# Minibinder design review: a PqqD family protein from Bacillota

Target sequence: MQLKLKSDLILREVADQHVIVPVGKRVQEVTSIVYISSSAAYLWEYMKNNEFEIDDLVKMIVEHYDGVSEETARKDVEGYIKLLTDNYIIDDGRVRGSVYVRVPKK

Starting minibinder: MRRRVKTYKDLSPEERKRVREAIREILKAAAPHGNEEEIDKLIEKIEKYADLSLESIIKKLKELVKSLNPNGKFSFVEFDMSV

Predicted structure:
């Protein structure tokens, strides 16, 4: 499943922590400041420039970091994507305060 | 002999500038109706804690953001990976 980030989100570093900050019009939709680990920031840099799948991100973690199993990396990546989705950061057609309803054609 | 935790005032001028700009972006998102002068005053409040660790500065920033958004409209969320 191909995913992508919404626009108008920036990554900044504060005290060796990384922070996802909404800017511009995104402030009206994303009402969270999301602090992420360095490994999550590593994934963010890829995601901001590419459409991606969960498997792409799992592979990046396993290949870049020592001592992590694919199973653990997958659980972490899935948790990361779920958190971003729940905070309206993933571009999946949802907007804050609305229900995205796909009406079937007859 | 006492070990000191690195504080905001211990940062190089370049490091301090980057942190200050990041704090500005966070405050602009959390206080969207504030003009530049109001944001600068909020930054000054944070900088009064320059003797604290950077982690403590982040805690003060979170407290300030919560006070600006008492109804929970704007929040802090954290995510850690195993690595």
């Amino acid at each position: 499943m191909q995913l992508k980030l919404k626009s108008d989100l920036i990554l900044r570093e504060v005290a060796d922590q990384h922070v996802i900050v909404p800017v511009g019009k995104r402030v009206q939709e994303v009402t969270s400041i999301v602090y992420i680990s360095s490994s999550a920031a590593y994934l963010w840099e890829y995601m901001k420039n590419n459409e991606f799948e969960i498997d792409d991100l799992v592979k990046m973690i396993v290949e870049h970091y020592d001592g992590v199993s694919e199973e653990t990396a997958r659980k972490d990546v899935e948790g990361y994507i779920k958190l971003l989705t729940d905070n309206y950061i993933i571009d999946d057609g949802r907007v804050r305060g609305s229900v995205y309803v796909r009406v079937p054609k007859k | 002999m006492r070990r000191r935790v690195k504080t905001y005032k211990d940062l190089s001028p370049e490091e301090r500038k980057r942190v200050r700009e990041a704090i500005r972006e966070i405050l602009k998102a959390a206080a969207p109706h504030g003009n530049e002068e109001e944001i600068d005053k909020l930054i000054e409040k944070i900088e009064k804690y320059a003797d604290l660790s950077l982690e403590s500065i982040i805690k003060k920033l979170k407290e300030l953001v919560k006070s600006l958004n008492p109804n929970g409209k704007f929040s802090f969320v954290e995510f850690d990976m195993s690595v």

All structures and binding outcomes here are computed predictions, untested by experiment.

## 1. Positions 25 and 55

The variant changes E to D at position 25 and E to R at position 55, and the modelled interface improves. In binder helix 1, the shorter acid keeps its contact with target I10 and gains a salt bridge to target R12. In helix 3, R55 brushes target A15 and Q17, where glutamate had no lasting contact. Either edit could be responsible, and both carry forward into the incumbent, the best design so far.

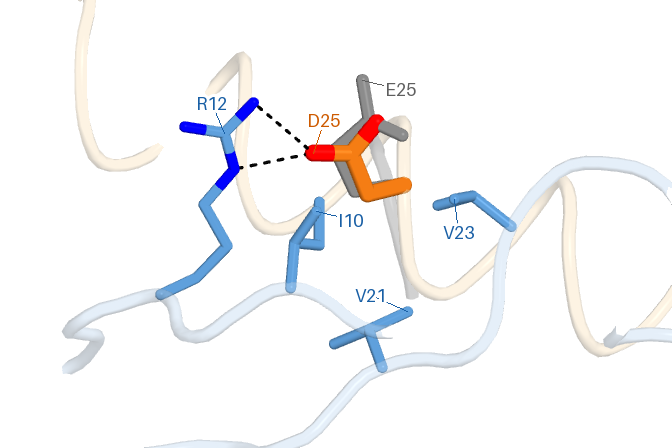
E to D at position 25, with the old side chain gray, the new one orange, and target I10, R12, V21 and V23 blue. These views use one predicted model apiece and draw its polar contacts as dashes; the text goes by what most predictions agree on, which may be fewer bonds.

## 2. Positions 15 and 83

Changing E to D at position 15 and V to Q at position 83 is predicted to weaken binding, so the incumbent stays. Neither acid at 15 engages the target steadily. V83 rests against target Y65 and V68, whereas glutamine only grazes target D76, suggesting the loss of a useful hydrophobic contact.

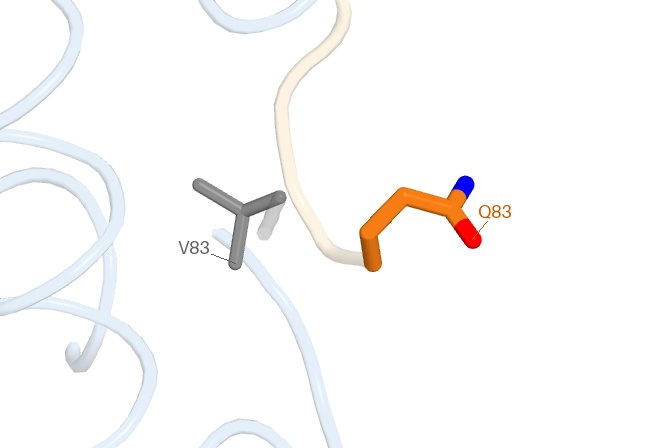
V to Q at position 83, with the old binder overlaid on the new pose and no target residue near enough to draw.

## 3. Positions 22 and 82

With A to N at position 22 and S to W at position 82, the predicted effect is negative. N22 adds hydrogen bonds to target R12 and the E13 backbone. Tryptophan, however, gives up serine's hydrogen bonds to target D76 for glancing contacts, a loss that may outweigh the gain.

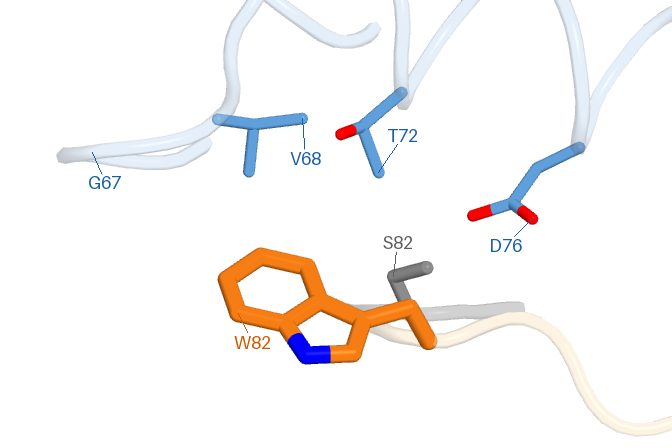
S to W at position 82, beside target G67, V68, T72 and D76.

## 4. Positions 77 and 83

The edits V to T at position 77 and V to H at position 83 are together expected to hurt. Threonine preserves the binder strand's backbone pairing with target I33 and Y35 but loses valine's packing against target V34 and L83. Histidine retains target Y65 and V68 and adds S39, so a polar group at the hydrophobic site of residue 77 is a plausible cause.

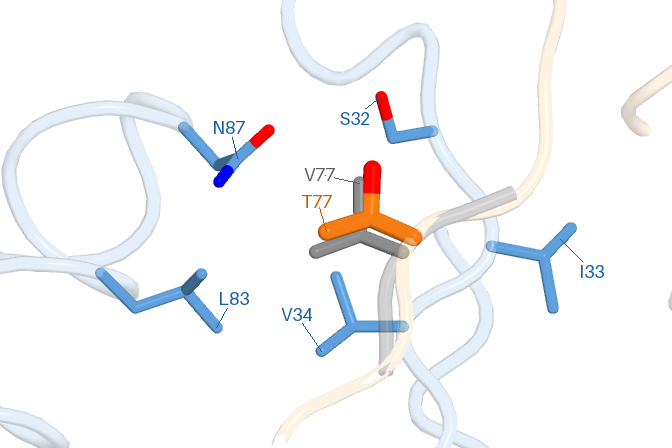
V to T at position 77, near target S32, V34, L83 and N87.

## 5. Positions 74 and 79

This variant, F to H at position 74 with F to W at position 79, is expected to be a weaker binder. F74 covers target T31, S32 and I33, while histidine reaches only T31, and neighboring binder S75 loses its backbone bond to that residue. W79 keeps the strand pairing and most of phenylalanine's packing, so the clearer loss lies around position 74.

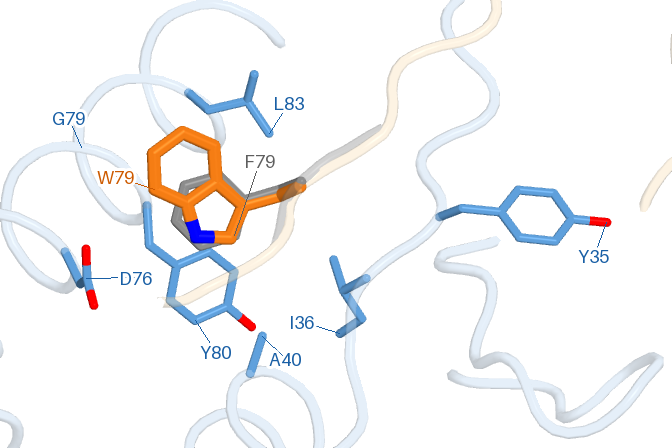
F to W at position 79, among target D76, G79, Y80 and L83.

## 6. Positions 73 and 75

Changing K to G at position 73 and S to K at position 75 is predicted to strengthen binding, and both edits join the incumbent. Position 73 loses its backbone hydrogen bond to target T31. K75 keeps the pairing with target T31 and I33 and adds packing against S32. The longer side chain may supply useful surface, or glycine may ease the turn into the strand.

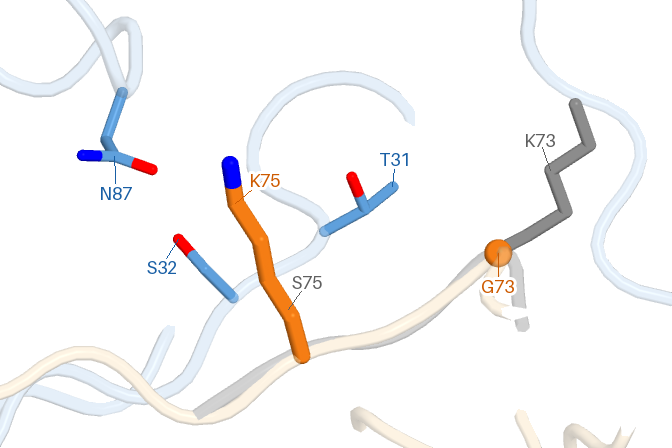
S to K at position 75 and K to G at position 73, with target T31, S32 and N87.

## 7. Positions 69 and 83

After N to F at position 69 and V to A at position 83, the modelled interface deteriorates. F69 reaches target R102 and V103, where asparagine had no stable partner. Alanine keeps target Y65 but loses V68, and binder F79 slips from target A40. The new contacts near the target's C terminus apparently fail to compensate.

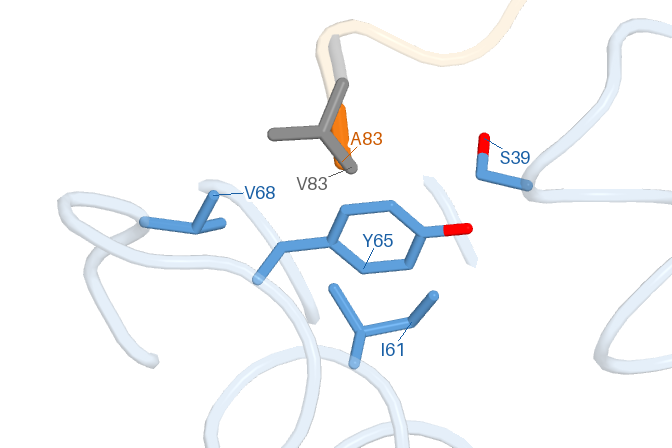
V to A at position 83, near target S39, I61, Y65 and V68.

## 8. Positions 62 and 76

With K to V at position 62 and F to Y at position 76, the predicted effect is positive, and the variant becomes the incumbent. Residue 62 moves from target Y35 to I33, a hydrophobic match for valine, while residue 76 releases I33 and stays against Y35. Binder V19, A22 and I23 now gather around target V14, and the salt bridge from binder D25 to target R12 disappears. The benefit may come from this wider repacking.

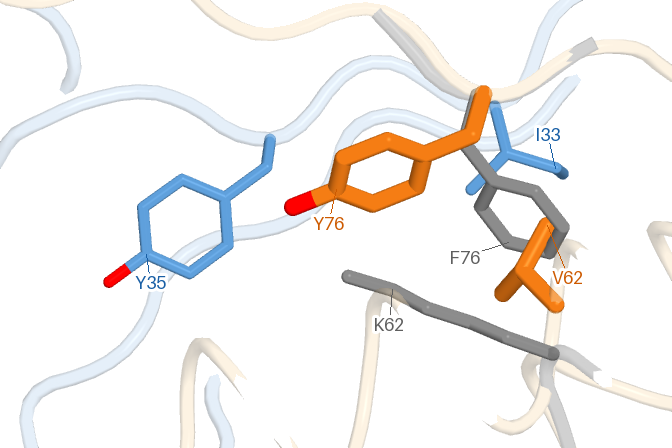
F to Y at position 76 and K to V at position 62, with target I33 and Y35.

## 9. Positions 74 and 80

Combining F to I at position 74 with D to Y at position 80 is predicted to weaken binding greatly. The incumbent's F74 spans target P22, V27, T31, S32 and I33, but isoleucine holds only T31 and I33. Y80 packs against target Y35 and S37, improving on aspartate's faint contact, yet this seems a poor exchange for the ring at 74.

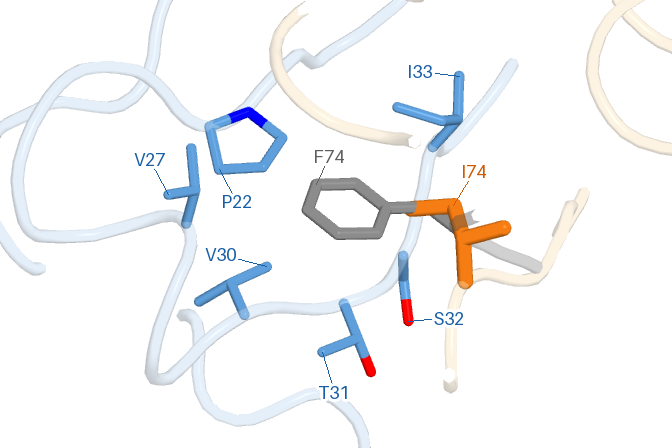
F to I at position 74, among target P22, V27 and V30 through I33.

## 10. Positions 29 and 74

The variant with A to Y at position 29 and F to L at position 74 is expected to be a much weaker binder. Residue 29 leaves target V21 for P22, V27, T31 and I33, and hydrogen-bonds to the target backbone at V30 and T31. L74 retains only target I33. Tyrosine thus takes over much of phenylalanine's patch, apparently without replacing its contribution.

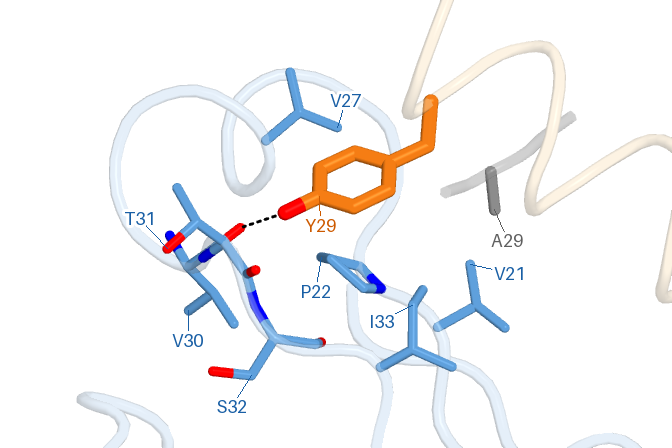
A to Y at position 29, near target V21, P22, V27, T31 and I33.

## 11. Positions 22 and 79

With A to W at position 22 and F to D at position 79, the modelled interface deteriorates sharply. W22 extends from target V14 onto R12, E13 and V19, while binder I23 and I26 lose contacts there. D79 abandons target G79, Y80 and L83 and loses backbone pairing with S37, though it forms other hydrogen bonds to that serine. A charge in this hydrophobic site is probably costly, and tryptophan may crowd the helix.

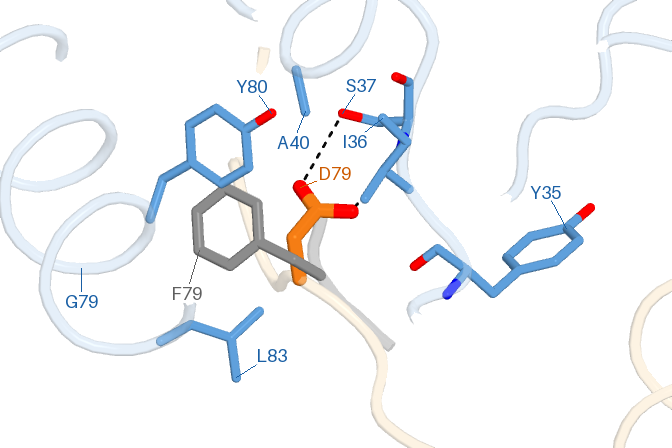
F to D at position 79, with target I36, S37, G79, Y80 and L83.

## 12. Positions 25 and 78

For D to A at position 25 with E to S at position 78, the predicted effect is strongly negative. In the incumbent, D25 only skims target R12, and E78 lightly meets target Y35 and L83. The variant cannot be placed reliably on the target, so contacts do not explain the result.

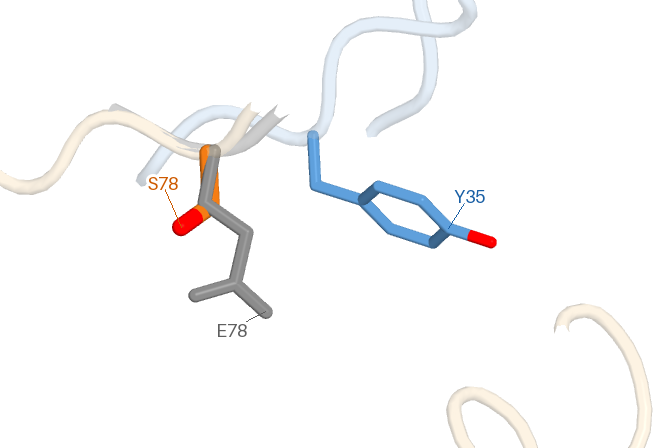
E to S at position 78, beside target Y35.

## 13. Positions 22 and 58

Together, A to L at position 22 and I to M at position 58 are expected to hurt considerably. Residue 22 shifts from target V14 to R12, and residue 58 leaves target V14, Q17 and V19 for I33. Binder I23 also loses target V14, suggesting that the hydrophobic cluster shared by helices 1 and 3 comes apart.

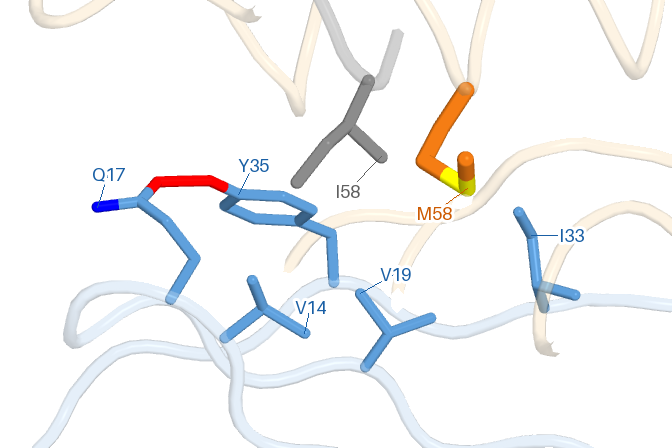
I to M at position 58, near target V14, Q17, V19, I33 and Y35.

## 14. Positions 25 and 79

Changing D to A at position 25 and F to Q at position 79 is predicted to weaken binding markedly. Residue 25 remains in marginal contact with target R12. Q79 keeps target Y80 and L83 and gains I36, but loses G79 and the backbone pairing with S37. Losing the ring is a plausible cause, although the alanine edit also occurs in variant 12 and may carry its own cost.

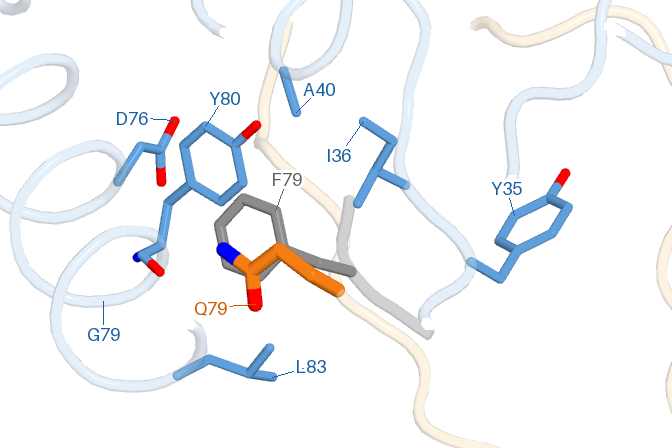
F to Q at position 79, among target I36, G79, Y80 and L83.

## 15. Positions 77 and 83

The edits V to Q at position 77 and V to I at position 83 give what is expected to be a far weaker binder. Glutamine keeps the strand pairing but trades packing against target V34 and L83 for hydrogen bonds to S32 and N87. Isoleucine retains target Y65 and V68 and adds I61. As in variant 4, suspicion falls on polarity at 77.

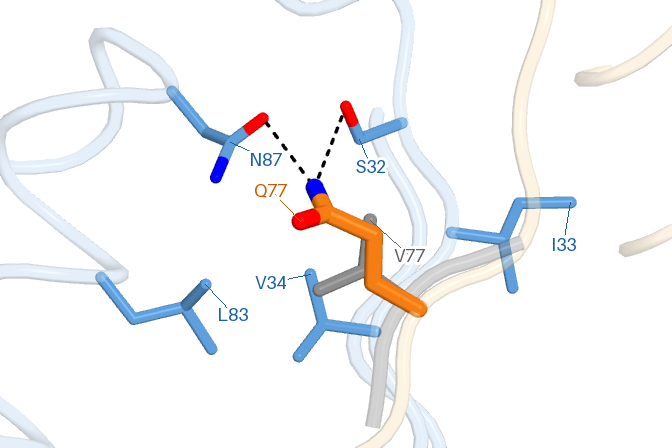
V to Q at position 77, with target S32, V34, L83 and N87.

## 16. Positions 23 and 30

After I to L at position 23 and A to V at position 30, the modelled interface deteriorates substantially. The edited residues keep their respective partners, target V14 and I33, while binder A29 loses target V21. Helix 1 may be sensitive to side-chain shape, but these modest contact changes do not explain so large an effect.

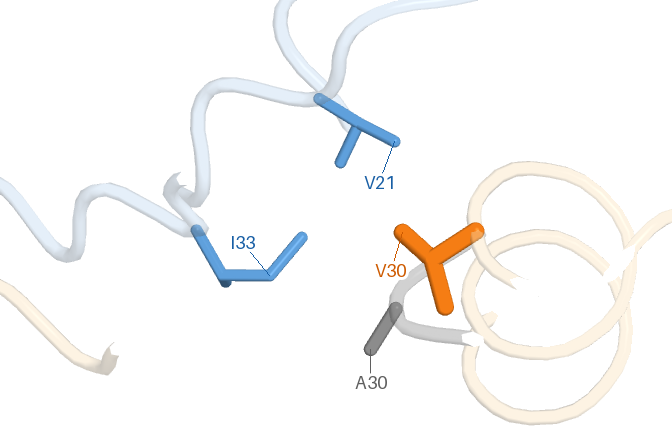
A to V at position 30, beside target V21 and I33.

## 17. Positions 79 and 83

Pairing F to Y at position 79 with V to Q at position 83 has a large negative predicted effect. Tyrosine preserves phenylalanine's contacts and adds hydrogen bonds to the target backbone at D76 and Y80. Glutamine again loses target Y65 and V68, and binder I23, A29 and A30 also lose their packing. The cost may lie at the terminus, in accommodating the hydroxyl, or both.

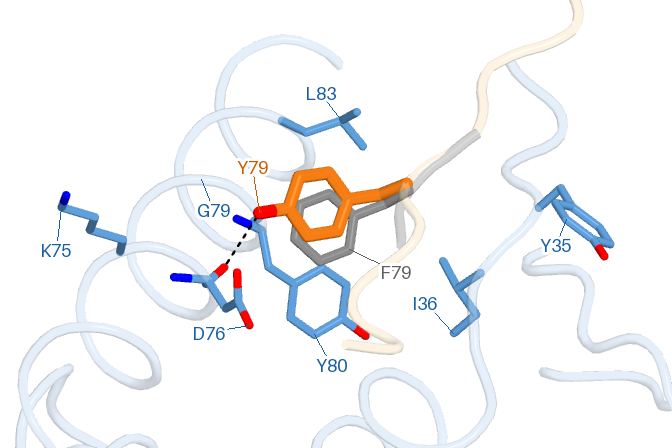
F to Y at position 79, among target D76, G79, Y80 and L83.

## What this target wants from a binder

Variant 8 is the best design overall, with a confidently modelled interface and far better predicted binding than the start. It carries the paired edits of variants 1, 6 and 8, giving D25, R55, V62, G73, K75 and Y76.

Final sequence: MRRRVKTYKDLSPEERKRVREAIRDILKAAAPHGNEEEIDKLIEKIEKYADLSLRSIIKKLVELVKSLNPNGGFKYVEFDMSV

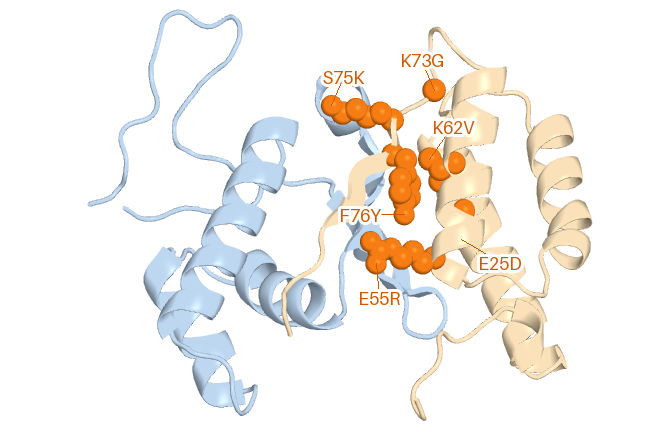
The final complex, with the target pale blue, the binder pale orange and side chains that differ from the start as orange spheres.

Every variant contains two edits, so preferences at single positions are inferences. The predictions favor a binder strand whose backbone at 75, 77 and 79 pairs with target T31, I33, Y35 and S37, supported by hydrophobic side chains. They prefer phenylalanine at 74 over target P22, V27 and I33, valine at 77 against target V34 and L83, and phenylalanine at 79 against target G79, Y80 and L83. Binder K75 and Y76 rest on target S32 and Y35, respectively.

In the binder's tail, the models favor serine at 82 for hydrogen bonding to target D76 and valine at 83 against target Y65 and V68. Binder M81 sits among target A40, L43 and I61, though no variant tests it. In the helices, they favor keeping small alanines at 22, 29 and 30, with aliphatic residues at 19, 23, 26, 58 and 62 covering target V14, V19, V21 and I33.

The predictions argue against polar replacements at 77, 79 and 83, replacing F74, and adding bulk to the contact face of helix 1. Extra hydrogen bonds do not appear to repay lost packing. Nor is the salt bridge to target R12 a reliable guide, since it is absent from the best design and returns in several variants predicted to bind much more weakly.